# Designing a minibinder for a Pedobacter lipocalin-like protein

A phenylalanine on a loop offers its ring to the binder at one side of this site, near other aromatic residues and a mixture of charges. The target is a lipocalin-like domain-containing protein from Pedobacter sp., and the binder has 78 residues. All structures and binding changes here come from computation, with nothing measured.

Target sequence: MKSLLYTLLAIVFITSTAGKTTSSDKGLEKQLLGKWQFTGQSGGFTGGTEPAKSNSVRIIEFKRDGKYVRYKNGEPMYQGNYELCKAKSIYTGKIENAIRFDPKVDATETGNILTIDGDSLILADNFNDGYTLGYKRLSPL

Starting binder: DLLEEAERAAEEILEILQERYGEKEFKLVEIKLNKKKKIVTFNFEDEDGNDYEVGFSSKTKYAILQSDLDHPIRIQLA

Folding the sequences together gives this model.
Amino acid sequence: MKSLLYTLLAIVFITSTAGKTTSSDKGLEKQLLGKWQFTGQSGGFTGGTEPAKSNSVRIIEFKRDGKYVRYKNGEPMYQGNYELCKAKSIYTGKIENAIRFDPKVDATETGNILTIDGDSLILADNFNDGYTLGYKRLSPL
Amino acid sequence: DLLEEAERAAEEILEILQERYGEKEFKLVEIKLNKKKKIVTFNFEDEDGNDYEVGFSSKTKYAILQSDLDHPIRIQLA
């Protein structure tokens, strides 16, 4: 729902400025494993916020072997490799947790800022005018 | 002229879509111009019903591709 999505994105913005994280207590990789459903996005050149389309259920699954799979409406649409890393965030100016998708295929891949807070995953493009994507946990691996 | 740049960018973007997502028919569904910010937004749809939104900045020559199938990616256009 639009109001829930906006509240989720606003909460992430506020908690980022508070400087508190819960992901370090449980190991970031272990928290990432499993399936996450896309809930919406904000940013791009237009700067708007768009909830996930109700007729397009998008899921990303992170596996132990460093592979990920993207699903649309239950069908696997793409798979590749991910790597966890650190990167200087354009949002905070500090070194933050990040994730690189398919770094061996795309040498320009610099990583998305990765935030996990319980059942909420935020992936933010680490470049100006990029997107911030929201996900909710469906299942651990 | 932003419209002329948009037309050239659309051709280059189409080539990139075909290279990245394979041989498919892509349809340019919509073009939105913002002349003040020098930004163009393209919406493409492939034959399988997947949507591709591409924002292009005439100032930087970067495009940002957002799709149903992938994370957002930044692309340098010529």
């Amino acid at each position: 729902m639009k109001s829930l999505l906006y509240t989720l994105l606003a909460i992430v913005f506020i908690t980022s400025t508070a400087g508190k994280t819960t992901s370090s207590d449980k190991g970031l990789e272990k928290q990432l494993l499993g399936k996450w459903q896309f809930t919406g996005q904000s940013g791009g050149f237009t700067g708007g916020t768009e909830p996930a389309k109700s007729n397009s259920v998008r899921i990303i699954e992170f596996k132990r072997d460093g592979k990920y799979v993207r699903y649309k409406n239950g069908e696997p649409m793409y798979q590749g490799n991910y790597e966890l890393c650190k990167a200087k965030s354009i949002y905070t100016g500090k070194i933050e947790n990040a994730i690189r998708f398919d770094p061996k295929v795309d040498a320009t891949e610099t990583g998305n800022i990765l935030t996990i807070d319980g059942d909420s995953l935020i992936l933010a493009d680490n470049f100006n005018d990029g997107y911030t994507l929201g996900y909710k946990r469906l299942s651990p691996l | 002229d932003l419209l002329e740049e948009a037309e050239r960018a659309a051709e280059e973007i189409l080539e990139i879509l075909q290279e990245r997502y394979g041989e498919k028919e892509f349809k340019l569904v919509e073009i939105k111009l913002n002349k003040k910010k020098k930004i163009v937004t393209f919406n493409f749809e492939d034959e399988d019903g997947n949507d591709y939104e591409v924002g292009f900045s005439s100032k930087t020559k970067y495009a940002i591709l957002q799709s149903d199938l992938d994370h957002p990616i930044r692309i340098q256009l010529a």

Initially, binder I39, S57 and I64 lie against that phenylalanine, target F45, while the binder's loop from 68 to 72 meets both charged and aromatic residues. Each step alters the working design, the best so far. Changed positions always belong to the binder, and their contact partners to the target.

## Q to K at position 66, S to W at 67, R to L at 74

In the binder's fourth strand, Q66 hydrogen-bonds to target Q41 and rests on Y131, while the backbone of S67 bonds to R58. On the fifth, R74 leans on F127. Together the changes are predicted to be very harmful. No reliable pose emerges, so contacts cannot explain the loss.

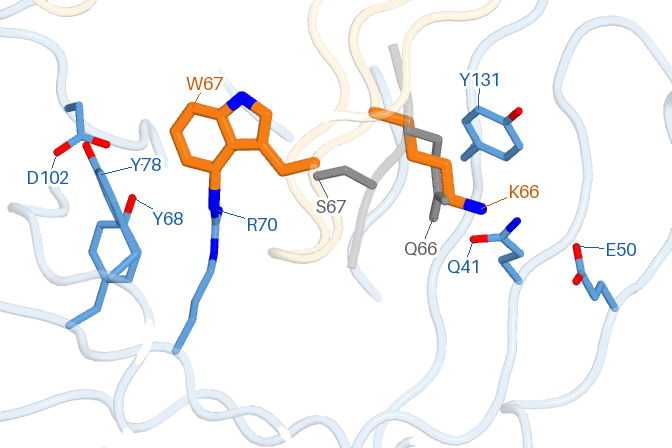
Q to K at 66 and S to W at 67 near target Q41, R70 and Y131, with old side chains gray, new ones orange and target residues blue. Dashes in these pictures mark polar contacts in a single prediction; some don't hold up in repeat predictions, and the text doesn't count them.

## E to R at position 53, D to R at 68, R to H at 74

Binder E53, on the third strand, grazes target Y131, D68 forms a salt bridge with K72, and R74 meets F127. The prediction is again of great harm, with the pose uncertain. Arginine at 68 may be repelled by target K72 and R58, though its effect is not isolated.

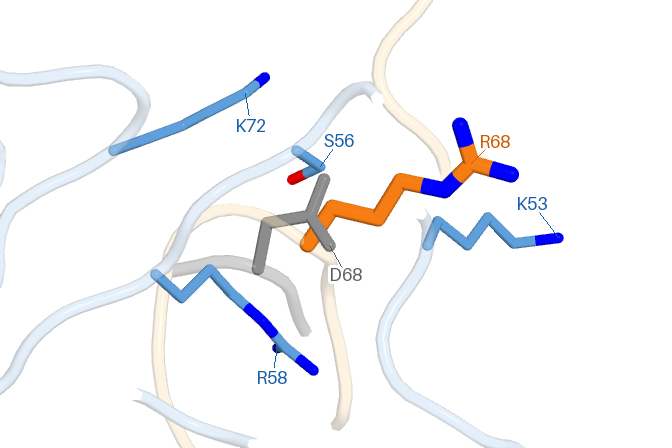
D to R at 68, with target R58 and K72.

## T to V at position 41, E to D at 53, F to W at 56, D to T at 68

Binder T41 has no steady partner, E53 and F56 skim Y131 and F45 respectively, and D68 pairs with K72. This set is predicted to be harmful. There is no dependable pose, but threonine cannot form a salt bridge, which may contribute. The starting binder remains the working design.

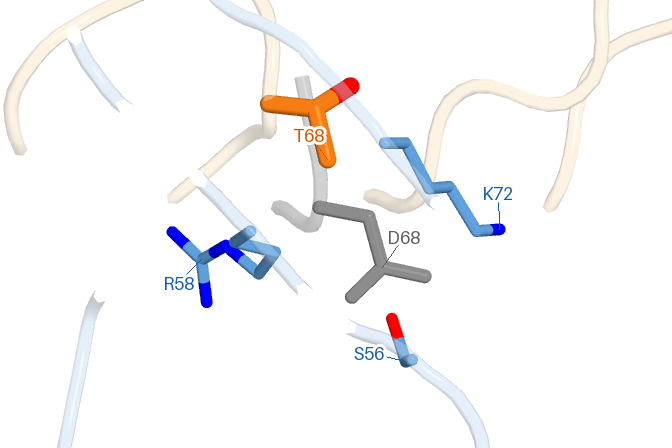
D to T at 68, with target S56, R58 and K72.

## Q to N at position 66

Q66 bonds to target Q41 and lies on Y131. Shortening it by one carbon is predicted to be helpful, and N66 enters the working design. Both contacts persist, so they do not explain the gain. Perhaps the shorter amide gives up less freedom on binding.

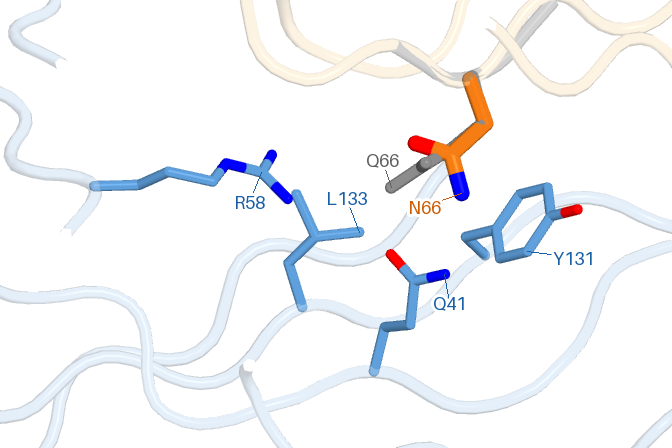
Q to N at 66, with target Q41 and Y131.

## N to H at position 66

N66 holds the same partners, Q41 and Y131. Histidine here is predicted to be harmful, so asparagine stays. The ring keeps both contacts and also presses against Q41. Since glutamine also trails asparagine, this spot may prefer a compact side chain.

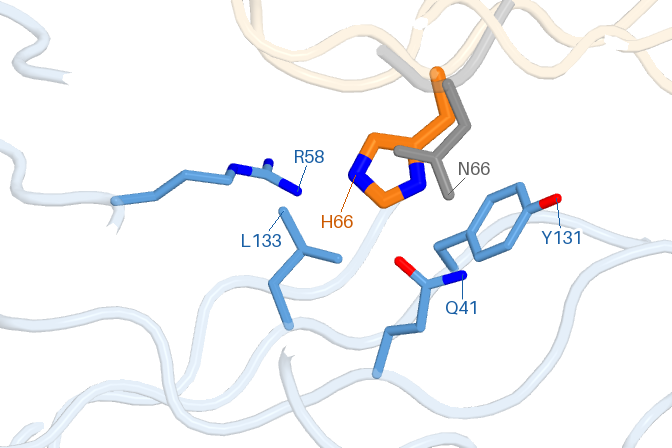
N to H at 66, with target Q41 and Y131.

## R to F at position 20, D to E at 68, D to K at 70

Binder R20, in the helix, brushes target Y78. D68 pairs with K72, and D70 sits loosely by R58, Y68, R70 and Y78. The combination is predicted to be helpful, and all three changes are carried forward.

E68 keeps the salt bridge and reaches further, bonding to target S56 and lying against R58. K70 rests on Y78 and hydrogen-bonds to it. F20 only grazes D106, and binder L69 loses its contact with M77. The richer loop contacts plausibly explain the gain, but no single change can be credited.

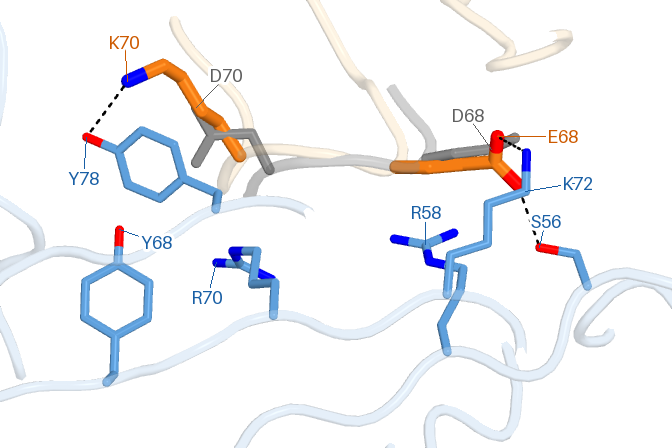
D to E at 68 and D to K at 70, with target S56, R58, K72 and Y78.

## G to E at position 55, K to D at 70, R to K at 74

Binder G55 lies just within reach of F45, K70 bonds to Y78, and R74 rests on F127. These changes are predicted to be strongly harmful. E55 gains hydrogen bonds to Y131 and the F45 backbone, and K74 touches A107 and F127, but D70 loses the hold on Y78. That loss, or the cost of burying an acid beside F45, may outweigh the new bonds.

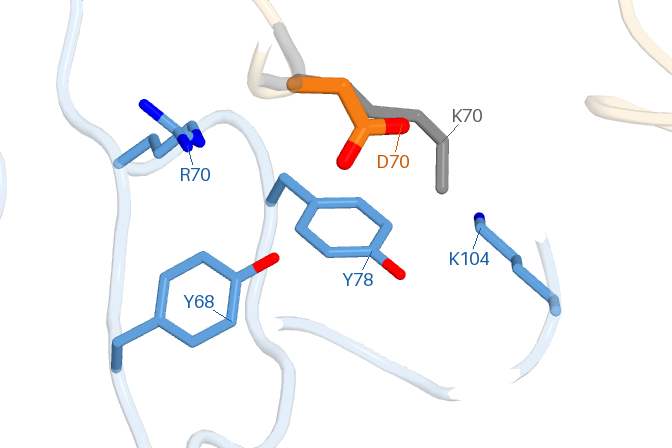
K to D at 70, with target R70, Y78 and K104.

## E to F at position 53

In the working design, binder E53 hydrogen-bonds to Y131 but sits near the like charge of target E50. Replacing it is predicted to be harmful. F53 finds no steady partner, which suggests that the hydrogen bond is worth more than relief from the repulsion.

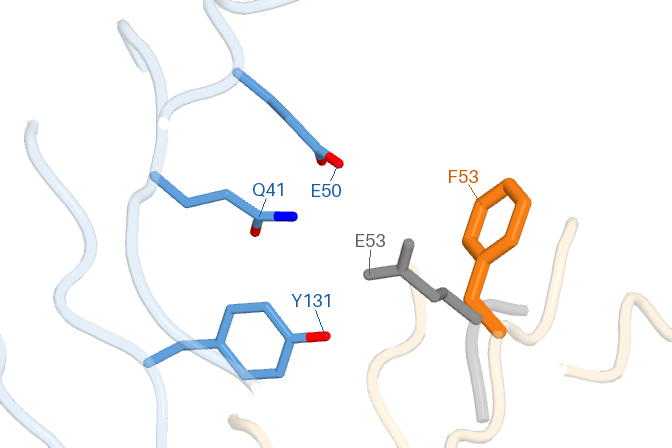
E to F at 53, with target E50 and Y131.

## F to V at position 56, S to T at 67, K to Q at 70, P to N at 72

Binder F56 skims F45, S67 bonds through its backbone to R58, and K70 holds Y78. P72 nestles against D125, Y131 and L133. Predicted harm is large. V56 and T67 preserve the old contacts, but Q70 slackens on Y78, and N72 bonds to D125 while leaving Y131 and L133. Losing proline's nonpolar, loop-stiffening ring may be part of the cost.

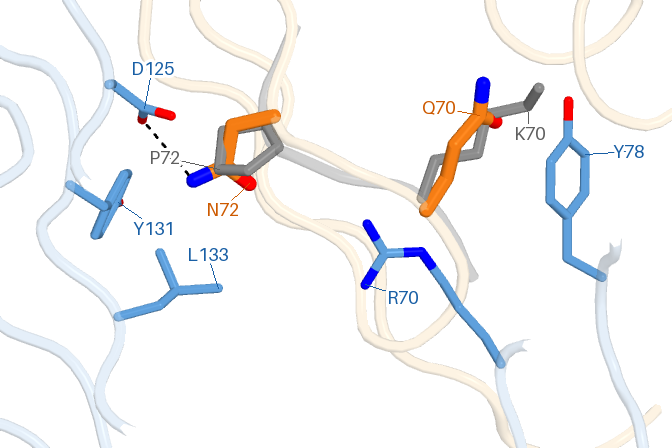
P to N at 72 and K to Q at 70, with target Y78, D125, Y131 and L133.

## Y to I at position 62, N to K at 66, K to D at 70, H to L at 71

Binder Y62 brushes F45, N66 bonds to Q41, and K70 to Y78. H71 lies against F101, N112 and L123, hydrogen-bonding to N112 and D125. The group is predicted to be very harmful. I62 remains peripheral and K66 gains a salt bridge with E50, but the hydrogen bonds at 66, 70 and 71 vanish, with L71 keeping only F101. The new charge pair apparently cannot compensate.

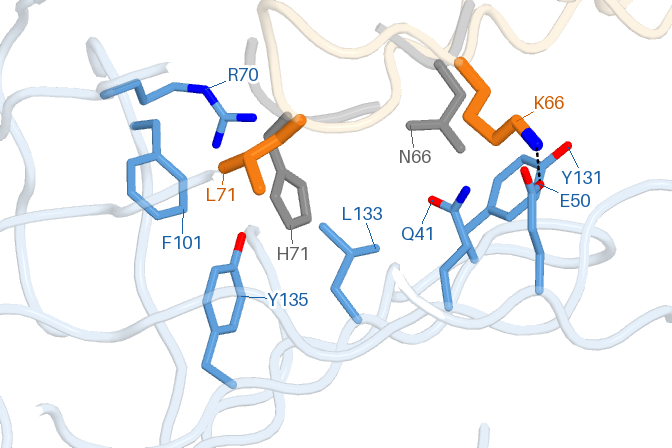
H to L at 71 and N to K at 66, with target Q41, E50 and F101.

## N to Y at position 50, D to E at 51, Y to F at 62, E to A at 68

Binder N50 hydrogen-bonds to target K72, D51 pairs with K53, and Y62 grazes F45. E68 engages S56, R58 and K72. This step is predicted to be severely harmful. E51 and F62 behave much as before, while Y50 lies against K72 and M77, and A68 against R58 and M77. Target K72 thus loses its polar partners, a likely cause.

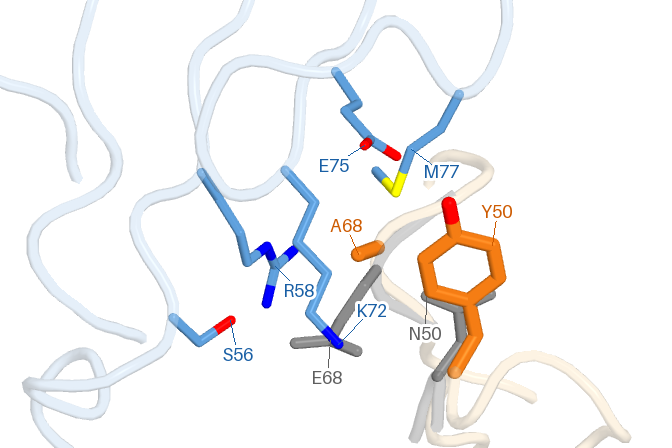
E to A at 68 and N to Y at 50, with target R58, K72 and M77.

## H to Q at position 71

H71 sits among F101, N112 and L123, bonding to N112 and D125. Glutamine is predicted to be harmless, leaving binding about the same, and the working design keeps histidine. Q71 retains F101 and N112 and gains a bond to target R70, which may offset losing D125 and L123.

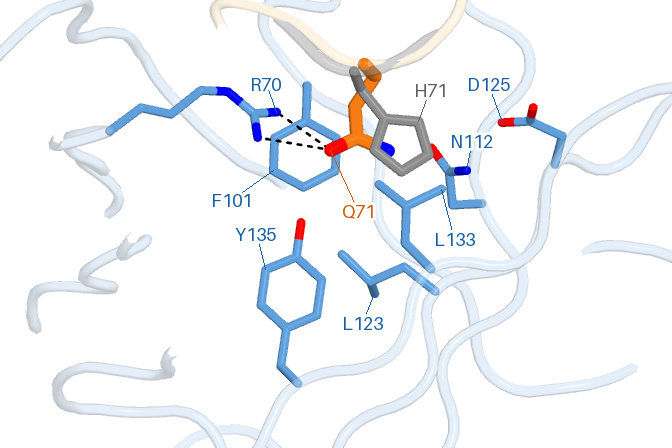
H to Q at 71, with target R70, F101, N112 and D125.

## F to R at position 20, N to Q at 66, E to D at 68, H to N at 71

Binder F20 skims D106, N66 bonds to Q41, E68 spans S56, R58 and K72, and H71 bonds to N112 and D125. The changes are predicted to be highly harmful.

R20 gains a salt bridge with D106, and D68 pairs with R58 and K72 but loses S56. N71 trades D125 for R70. Elsewhere, binder N50 releases K72 and P72 leaves L133. Shorter loop side chains may disturb the fit, and Q66 undoes an earlier predicted gain.

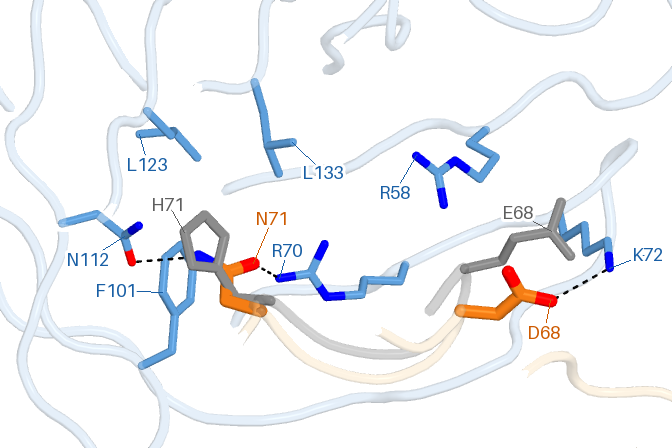
H to N at 71 and E to D at 68, with target R58, R70, K72 and N112.

## L to V at position 69, P to R at 72, R to E at 74

Binder L69 lightly contacts R70, M77 and Y78. P72 rests on D125, Y131 and L133, and R74 on F127. The outcome is predicted to be very harmful, and the pose moves. V69 stays marginal, R72 meets F127, and E74 has no steady partner. Binder N50, D51 and E68 lose bonds too, suggesting that a bulky replacement for proline may unseat the wider interface.

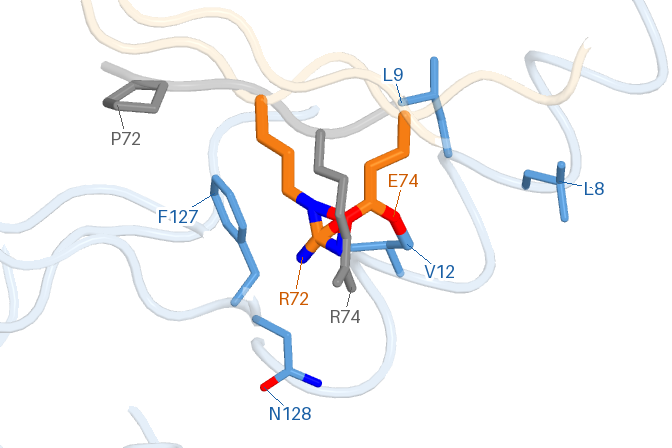
P to R at 72 and R to E at 74, with the old binder laid onto the new pose, near target F127 and N128.

## F to Y at position 20, F to E at 56, Y to F at 62

All three binder residues make only glancing contacts, F20 with D106 and the others with F45. Changing them is predicted to be greatly harmful, and the binder shifts. Y20 grazes V105, E56 skims F45 and D129, and F62 loses contact. These contacts explain little, though a charge at 56 might disturb the binder's own core.

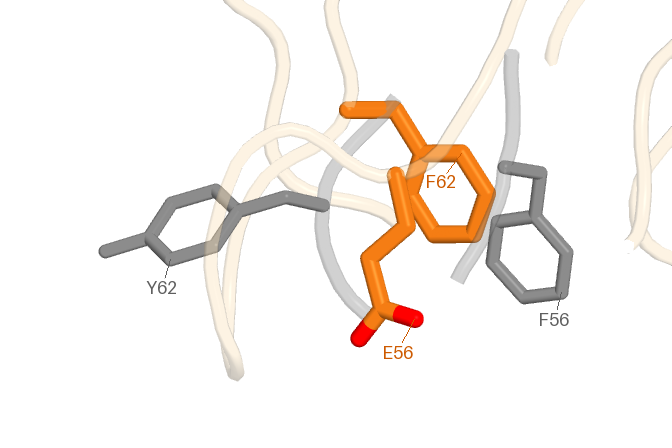
F to E at 56 and Y to F at 62, with the old binder laid onto the new pose and no target residue close enough to draw.

## F to R at position 20, S to N at 57, Y to I at 62, I to V at 75

Binder F20 brushes D106, S57 lies against F45, Y62 grazes that ring, and I75 skims T108. This combination is predicted to be helpful and becomes the working design. R20 forms a salt bridge with D106, N57 and I62 keep the old contacts, and V75 has no steady partner. The bridge may contribute, but it is not isolated and also appeared in a harmful combination.

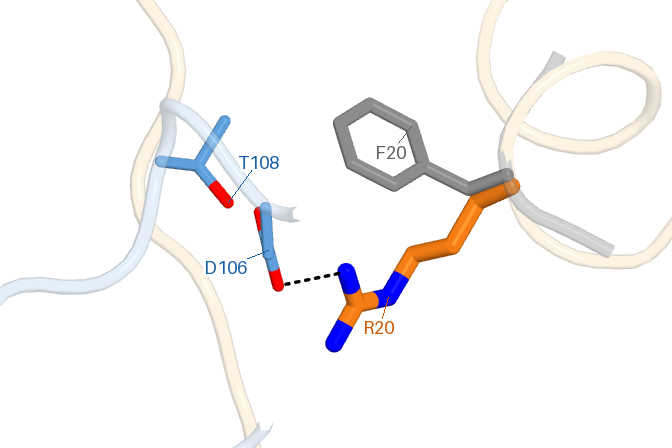
F to R at 20, with target D106 and T108.

## What the target wants from a binder

That last design is the best overall, with a confidently modelled interface and predicted binding far better than at the start. It carries N57, I62, N66, E68, K70 and V75, with R20 restored.

Final binder: DLLEEAERAAEEILEILQERYGEKEFKLVEIKLNKKKKIVTFNFEDEDGNDYEVGFNSKTKIAILNSELKHPIRVQLA

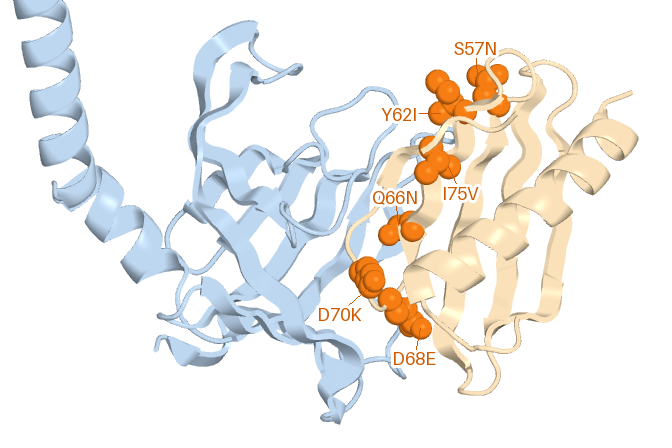
The final complex, with the target pale blue, the binder pale orange and side chains that differ from the start as orange spheres.

The predictions favor covering the target's aromatic rings. Binder I39, N57 and I64 lie against F45, with I64 also reaching F127 and Y131. P72 meets Y131, and the long side chains K70 and R74 meet Y78 and F127.

Around them, the models favor matched polar partners: N50 and E68 for target K72, D51 for K53, and R20 for D106. Most of these preferences rest on modelled contacts or grouped changes. Single changes give firmer support for a short amide at binder position 66, glutamate over phenylalanine at 53, and either histidine or glutamine at 71.

The predictions argue against larger residues at 66 and, less certainly, against removing the acid at 68, replacing P72 or putting a charge at 56. An added hydrogen bond or salt bridge seldom appears to repay the disruption of contacts already in place.